# Editing a nanobody against an ABM domain-containing protein

The binder covers a mostly helical surface of an ABM domain-containing protein from Bacillota, along with the edge of a neighbouring strand. Nonpolar side chains lie among charged ones on this surface. No affinity experiments back what follows: the structures and the outcomes are all computed predictions.

Target: MVTIAVRYRLKPGKREELLKFVMDNVVNTRKEKGNISYDQYPSMENEQDMFVFECWETEDDVNRHNSAPHFLEFAMKRKPMLESYTSTRYESKVIRTHHGMPSWQDQDPNDTTFADLNLDKK

Starting nanobody: EVQLVESGGGLVQTGGSLRLSCTASGSISRFLGMGWYRQVPGTQYELVAGILNSGTTVYEDSVKGRFTISRDNAKNTLYLQMNSLKPEDTGMYYCAGLSRRGDDFSWGQGTQVTVSS

Residues are numbered sequentially along each chain, with no antibody numbering scheme. The covered surface runs from the target's P69 through L72, E73, M76, K77, K79 and P80 to Y85 on the strand. All three of the binder's CDR loops meet it, as do framework residues Y37, Y45, L47 and W107. Each mutant is made from the best design so far, called the parent, and compared with it.

## D103→A

The binder's D103, in CDR3, rests against the target's Y85. According to the structural model, D103→A greatly decreases binding.

The mutant has no reliable placement on the target, so its contacts cannot be read. Alanine gives up both a negative charge and some surface, and with the target's K79 nearby, the charge may be the greater loss. The parent keeps D103.

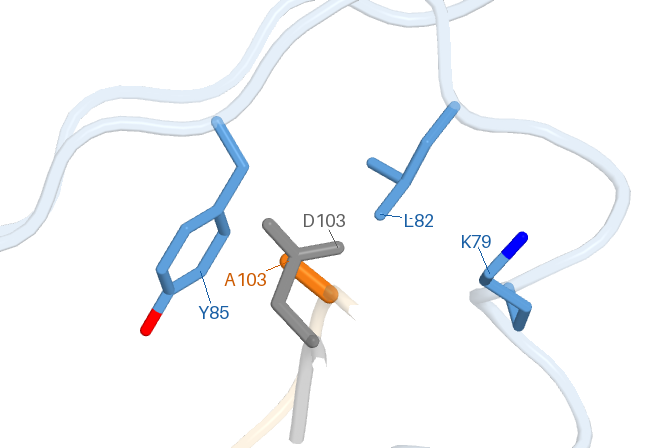
D103→A beside the target's K79, L82 and Y85, with the old side chain in gray, the new one in orange and target residues in blue. Each close-up shows one of several predicted models, with close polar atoms joined by dashes; the text follows the consensus of the predictions, so the two can differ.

## G33→A and S54→N

The binder's G33, in CDR1, makes no consistent contact with the target, and its S54, in CDR2, only grazes the target's P69. Once both edits are made, the binder is predicted to grip more tightly than the parent does.

A33 now meets the target's M76, while N54 stays as marginal as the serine was. A methyl group filling a small gap beside methionine is a plausible explanation, but neither edit is tested alone, so the credit belongs to the pair. This mutant becomes the parent.

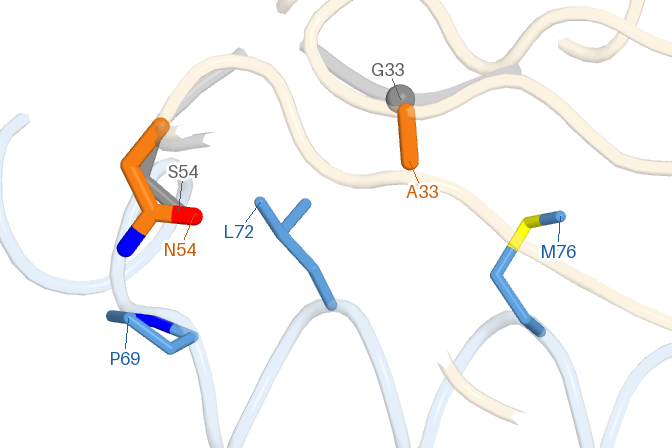
G33→A and S54→N with the target's P69, L72 and M76.

## L52→M

The binder's L52, in CDR2, lies against the target's P69 and L72. When L52→M is introduced, predicted binding is essentially unchanged.

M52 keeps the target's L72 and trades P69 for E73, and the binder's A33 also reaches L72. One nonpolar side chain of similar volume seems to substitute for another, moving the contacts without improving the fit. L52 stays.

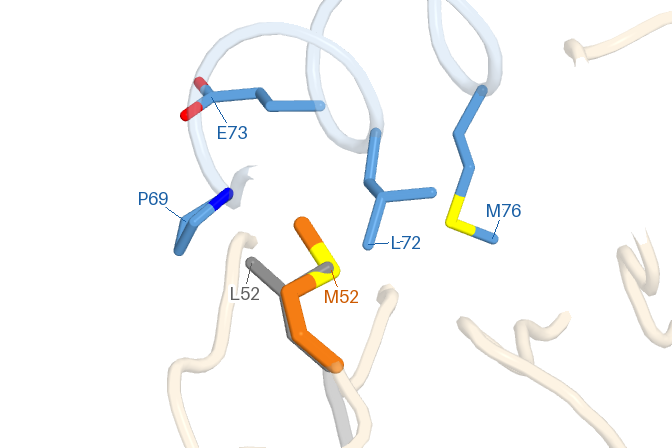
L52→M with the target's P69, L72, E73 and M76.

## G102→P

The binder's G102 sits in CDR3 and has no lasting contact with the target. When G102→P is applied, the modelled interaction strengthens.

P102 settles against the target's N66 and F71, and the binder's L98 gains a contact with the target's M76. Glycine leaves a backbone unusually free, so replacing it may steady the loop as well as give it a side chain to touch the target with. P102 is carried forward.

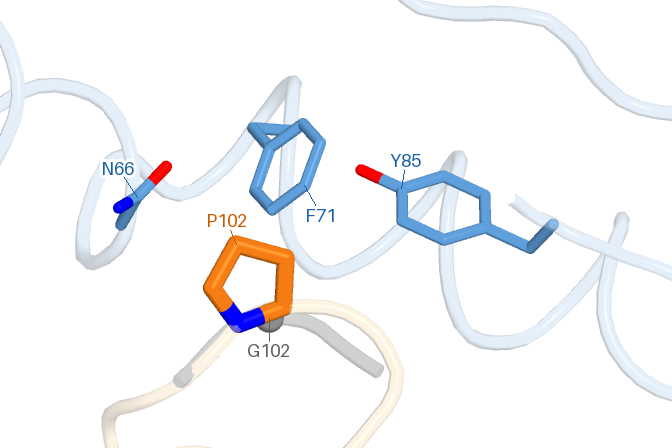
G102→P with the target's N66, F71 and Y85.

## L32→Y

In the current parent, the binder's L32, in CDR1, touches the target's S67 and L72. If the binder undergoes L32→Y, the complex is expected to form far less readily.

No dependable bound arrangement emerges. Tyrosine is longer and more rigid than leucine, and its ring probably cannot fit in the space beside the target's helix. The parent is unchanged.

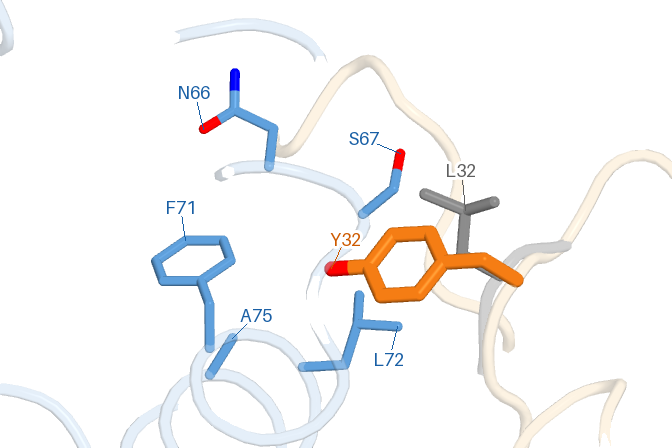
L32→Y, overlaid on the parent's pose, with the target's N66, S67, F71, L72 and A75.

## V58→A

The binder's V58, in CDR2, leans on the target's E73. For this binder, V58→A is predicted to hinder binding severely.

The model cannot place the mutant with confidence. Although glutamate ends in a charge, its stem offers nonpolar surface, and alanine may be too short to reach it. One contact only partly explains so large an effect. V58 is retained.

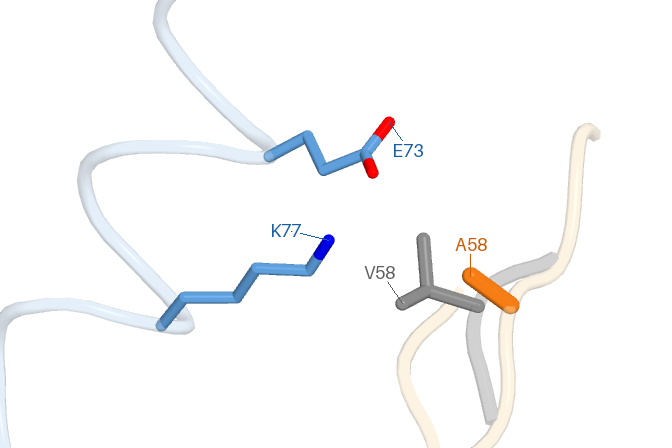
V58→A, overlaid on the parent's pose, with the target's E73 and K77.

## A33→R and N54→G

The binder's A33 touches the target's M76, and its N54 brushes the target's P69. According to the structural model, the two edits together sharply decrease binding.

The mutant finds no well-defined position on the target. A long, charged arginine would be hard to accommodate where a methyl group meets methionine, though glycine could also loosen CDR2. The two effects cannot be separated, and neither edit is kept.

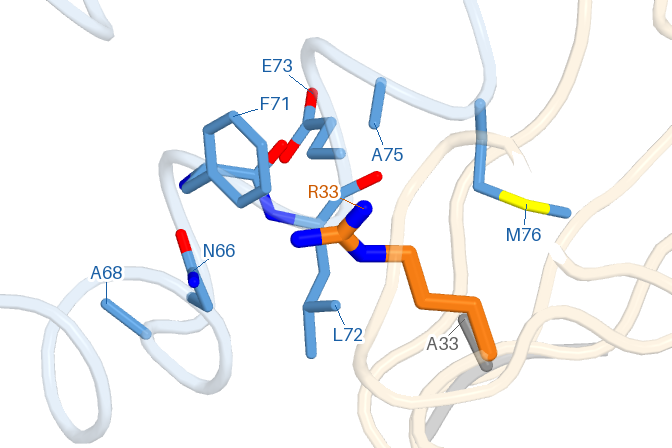
A33→R, overlaid on the parent's pose, among target residues including F71, L72, A75 and M76.

## F105→W

The binder's F105, in CDR3, lies across the target's M76 and K79. Once F105→W is made, the binder is expected to hold on about as tightly as the parent does.

W105 keeps both contacts and adds the target's A75. Elsewhere, the binder's L98 leaves the target's M76, and its P102 leaves the target's F71. The larger ring appears to fit at some cost to the rest of the loop. F105 stays.

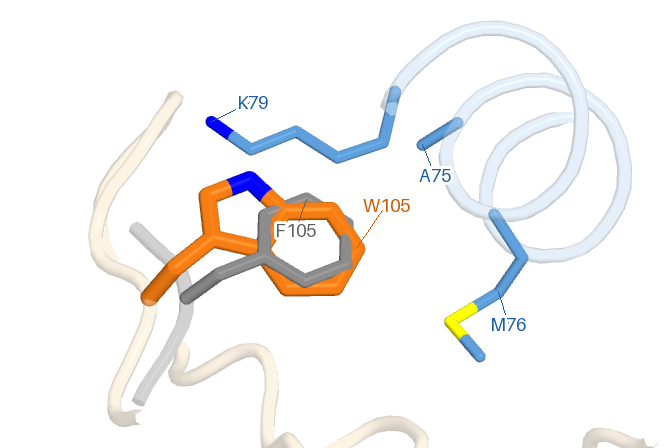
F105→W with the target's A75, M76 and K79.

## F105→G

This edit removes the whole side chain that the binder's F105 sets against the target's M76 and K79. When F105→G is introduced, computed binding is weakened.

G105 has no regular partner on the target. The binder's P102 loses the target's N66 and F71, and its L32 loses S67. New contacts form from the binder's Q44 to the target's K14 and from its A96 to K79, while the binder's E46 comes close to the like-charged target residue E17. The ring probably both covers nonpolar surface and helps seat the binder. The edit is dropped.

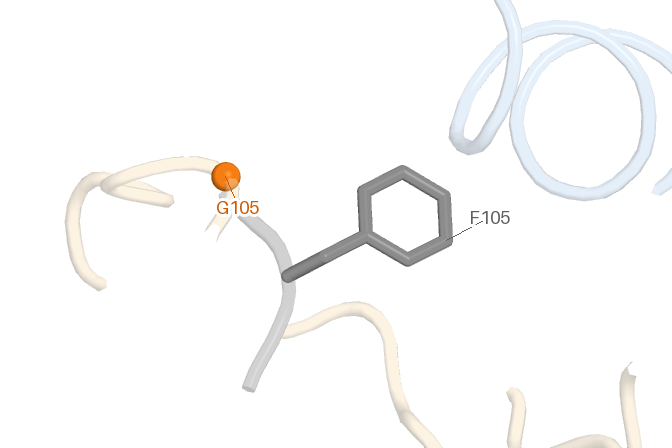
F105→G, with the parent overlaid on the mutant's pose and no target residue near enough to be drawn.

## N53→Y

The binder's N53, in CDR2, makes only glancing contact with the target's L72. When N53→Y is applied, the model indicates that the interaction should weaken.

Y53 rests on L72 and hydrogen-bonds to the backbone of the target's S67. However, the binder's L98 loses the target's M76, and a salt bridge present in the parent, between the binder's D103 and the target's K79, disappears. The local gain seems to be outweighed by these losses in CDR3. N53 remains.

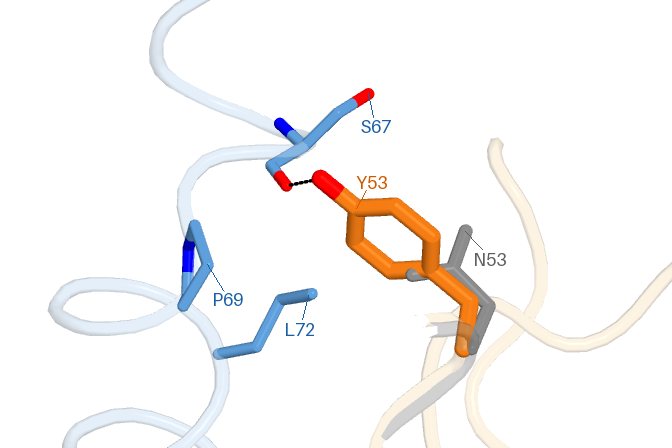
N53→Y with the target's S67, P69 and L72.

## P102→S and F105→W

In CDR3, the binder's P102 touches the target's N66 and F71, and its F105 touches M76 and K79. If the binder undergoes both edits, the complex is predicted to form about as readily as before.

S102 keeps only the target's F71, and W105 again spans A75, M76 and K79. The binder's L98 contact with M76 and its D103 salt bridge are both lost, so losing that bridge does not always carry a net cost. Since F105→W alone is also neutral, serine appears to be an adequate stand-in for proline here. The parent stands.

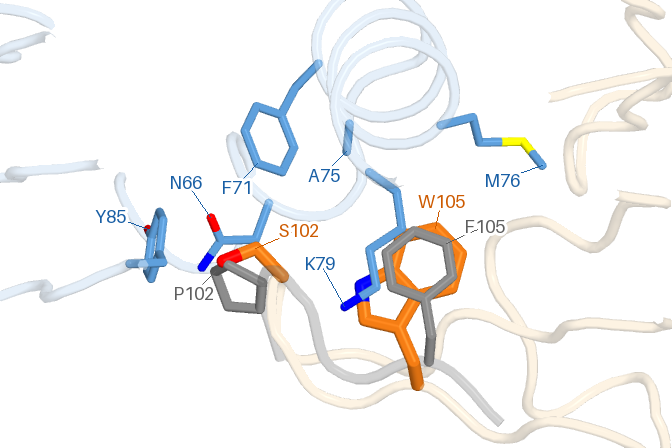
P102→S and F105→W with the target's N66, F71, A75, M76, K79 and Y85.

## V58→N and F105→Y

The binder's V58 meets the target's E73, and its F105 meets M76 and K79. For this binder, the pair of edits is computed to hinder binding greatly.

The model gives no trustworthy complex. Each edit puts a polar group on a nonpolar contact residue, and such groups are costly to take out of water without a suitable partner. This mutant alone cannot show which edit is responsible. Both are discarded.

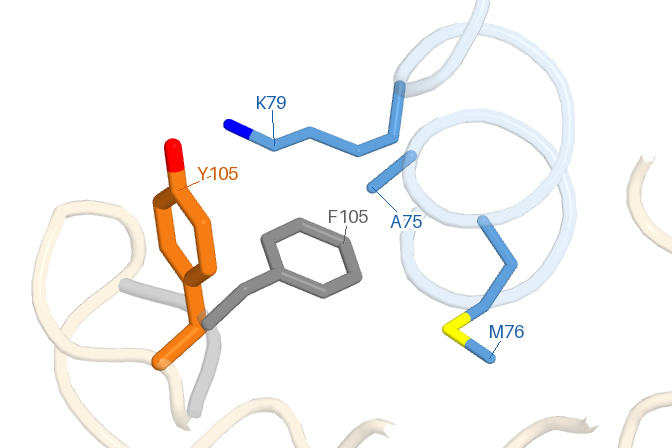
F105→Y, overlaid on the parent's pose, with the target's A75, M76 and K79.

## P102→D

The binder's P102 sits against the target's N66 and F71. According to the structural model, P102→D leaves binding largely unaffected.

D102 only skims the target's Y85 and S87. Its neighbour in the binder, R101, now forms a salt bridge with the target's E54 and both touches and hydrogen-bonds to N66. Meanwhile the binder's L32 loses the target's S67, and its L98 loses M76. The loop seems able to exchange one set of contacts for another, and the earlier gain may owe more to replacing glycine than to proline itself. P102 stays.

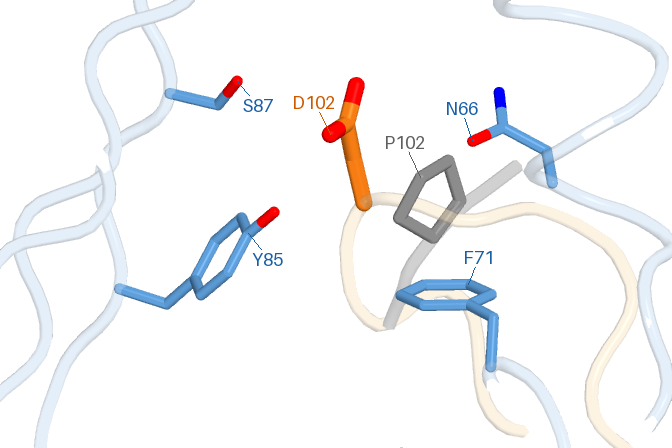
P102→D with the target's N66, F71, Y85 and S87.

## F105→Y

Here the only edit is a hydroxyl added to the binder's F105, the ring that covers the target's M76 and K79. Once F105→Y is made, the binder is predicted to grip far more loosely than the parent does.

Y105 keeps the target's K79 and hydrogen-bonds to the backbone of A75, but the binder shifts on the target. Binder residues 105, Y37 and L98 all lose their side-chain contact with the target's M76. Because tryptophan is tolerated, size is an unlikely cause. More probably, satisfying the hydroxyl draws the binder off the methionine. This edit could account for the result with V58→N, leaving the effect of that asparagine unknown. The parent keeps F105.

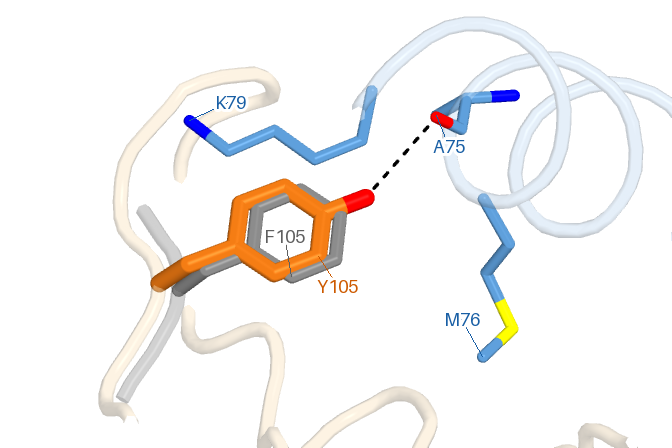
F105→Y with the target's A75, M76 and K79.

## L32→V

The binder's L32 contacts the target's S67 and L72. When L32→V is introduced, predicted binding is improved.

V32 gives up S67 but holds L72, and the binder's A33 now touches L72 too. A shorter side chain may let CDR1 sit closer to the helix, which agrees with the poor result for the bulkier tyrosine. This mutant becomes the parent.

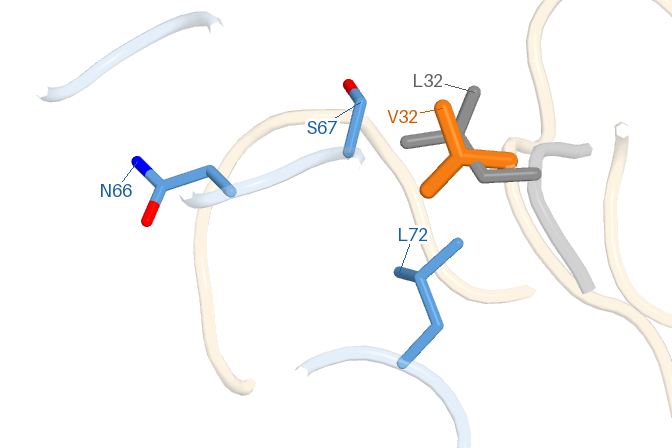
L32→V with the target's N66, S67 and L72.

## V58→L

The binder's V58 has the target's E73 as its partner. When V58→L is applied, the association is expected to strengthen.

L58 touches the same residue, and no new partner appears to explain the gain. Taken with the alanine result, it suggests that a longer nonpolar side chain covers the stem of E73 more fully. L58 is carried forward.

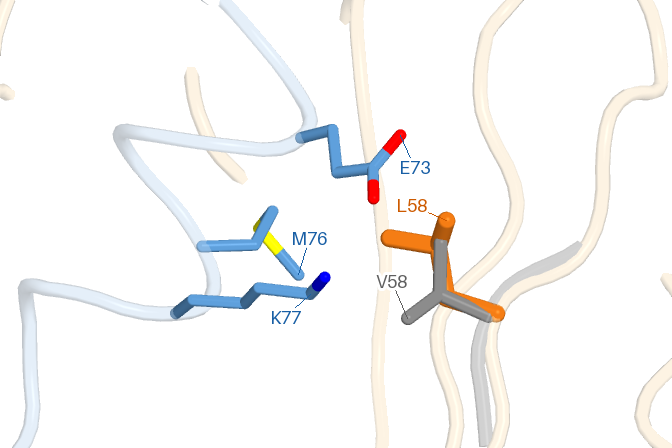
V58→L with the target's E73, M76 and K77.

## L58→I

The binder's L58 now lies against the target's E73. If the binder undergoes L58→I, the modelled complex forms about as readily as the parent's.

I58 keeps the contact with E73. The two side chains are isomers, so nonpolar volume seems to matter more here than the position of the branch. L58 stays.

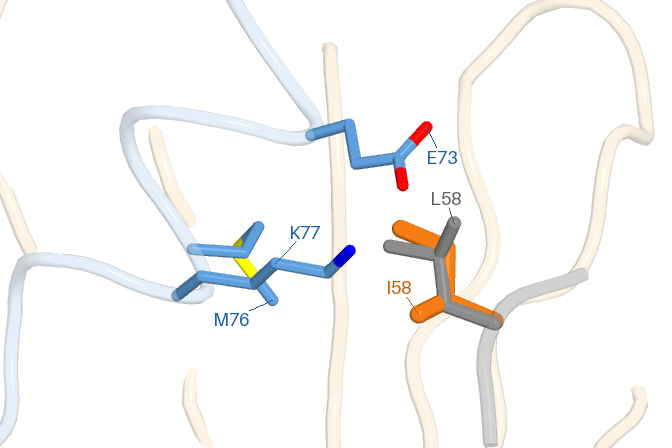
L58→I with the target's E73, M76 and K77.

## The resulting design

The best design carries L32→V, G33→A, S54→N, V58→L and G102→P. It is predicted to bind far better than the starting nanobody, and its interface is modelled with confidence.

Final nanobody: EVQLVESGGGLVQTGGSLRLSCTASGSISRFVAMGWYRQVPGTQYELVAGILNNGTTLYEDSVKGRFTISRDNAKNTLYLQMNSLKPEDTGMYYCAGLSRRPDDFSWGQGTQVTVSS

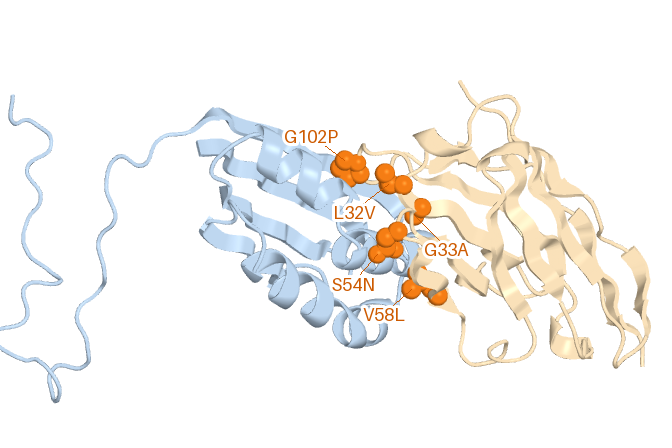
The whole final complex, with the target in pale blue, the binder in pale orange and side chains that differ from the start as orange spheres.

## What this target wants from a binder

The predictions favor close, nonpolar cover of the target's L72 and M76. The binder's V32, A33 and L52 surround L72, while its A33, Y37, L47 and F105 surround M76. Position 32 suits a compact side chain such as valine. Alanine fits at 33, although its benefit is seen only together with N54. Leucine and methionine serve equally at 52, and leucine or isoleucine is preferred at 58, against the target's E73.

In CDR3, the models favor keeping D103, which pairs with the target's K79 and touches Y85. Position 105 calls for phenylalanine or tryptophan. Proline at 102 improves on glycine and ends up against the target's N66, F71 and Y85, but aspartate is comparable, as is serine alongside W105.

The framework, which no edit tests, holds the far end of the patch. The binder's Y37 and Y45 flank the target's P80 and hydrogen-bond to the backbones of M76 and K79, respectively. Its W107 rests on the target's K79, and its Q44 hydrogen-bonds to K11.

The predictions argue against tyrosine at binder positions 32, 53 and 105, against cutting 58 or 103 back to alanine or 105 to glycine, and against combining R33 with G54. They favor modest adjustments of fit over a new hydrogen bond that comes at the expense of contact with the target's M76.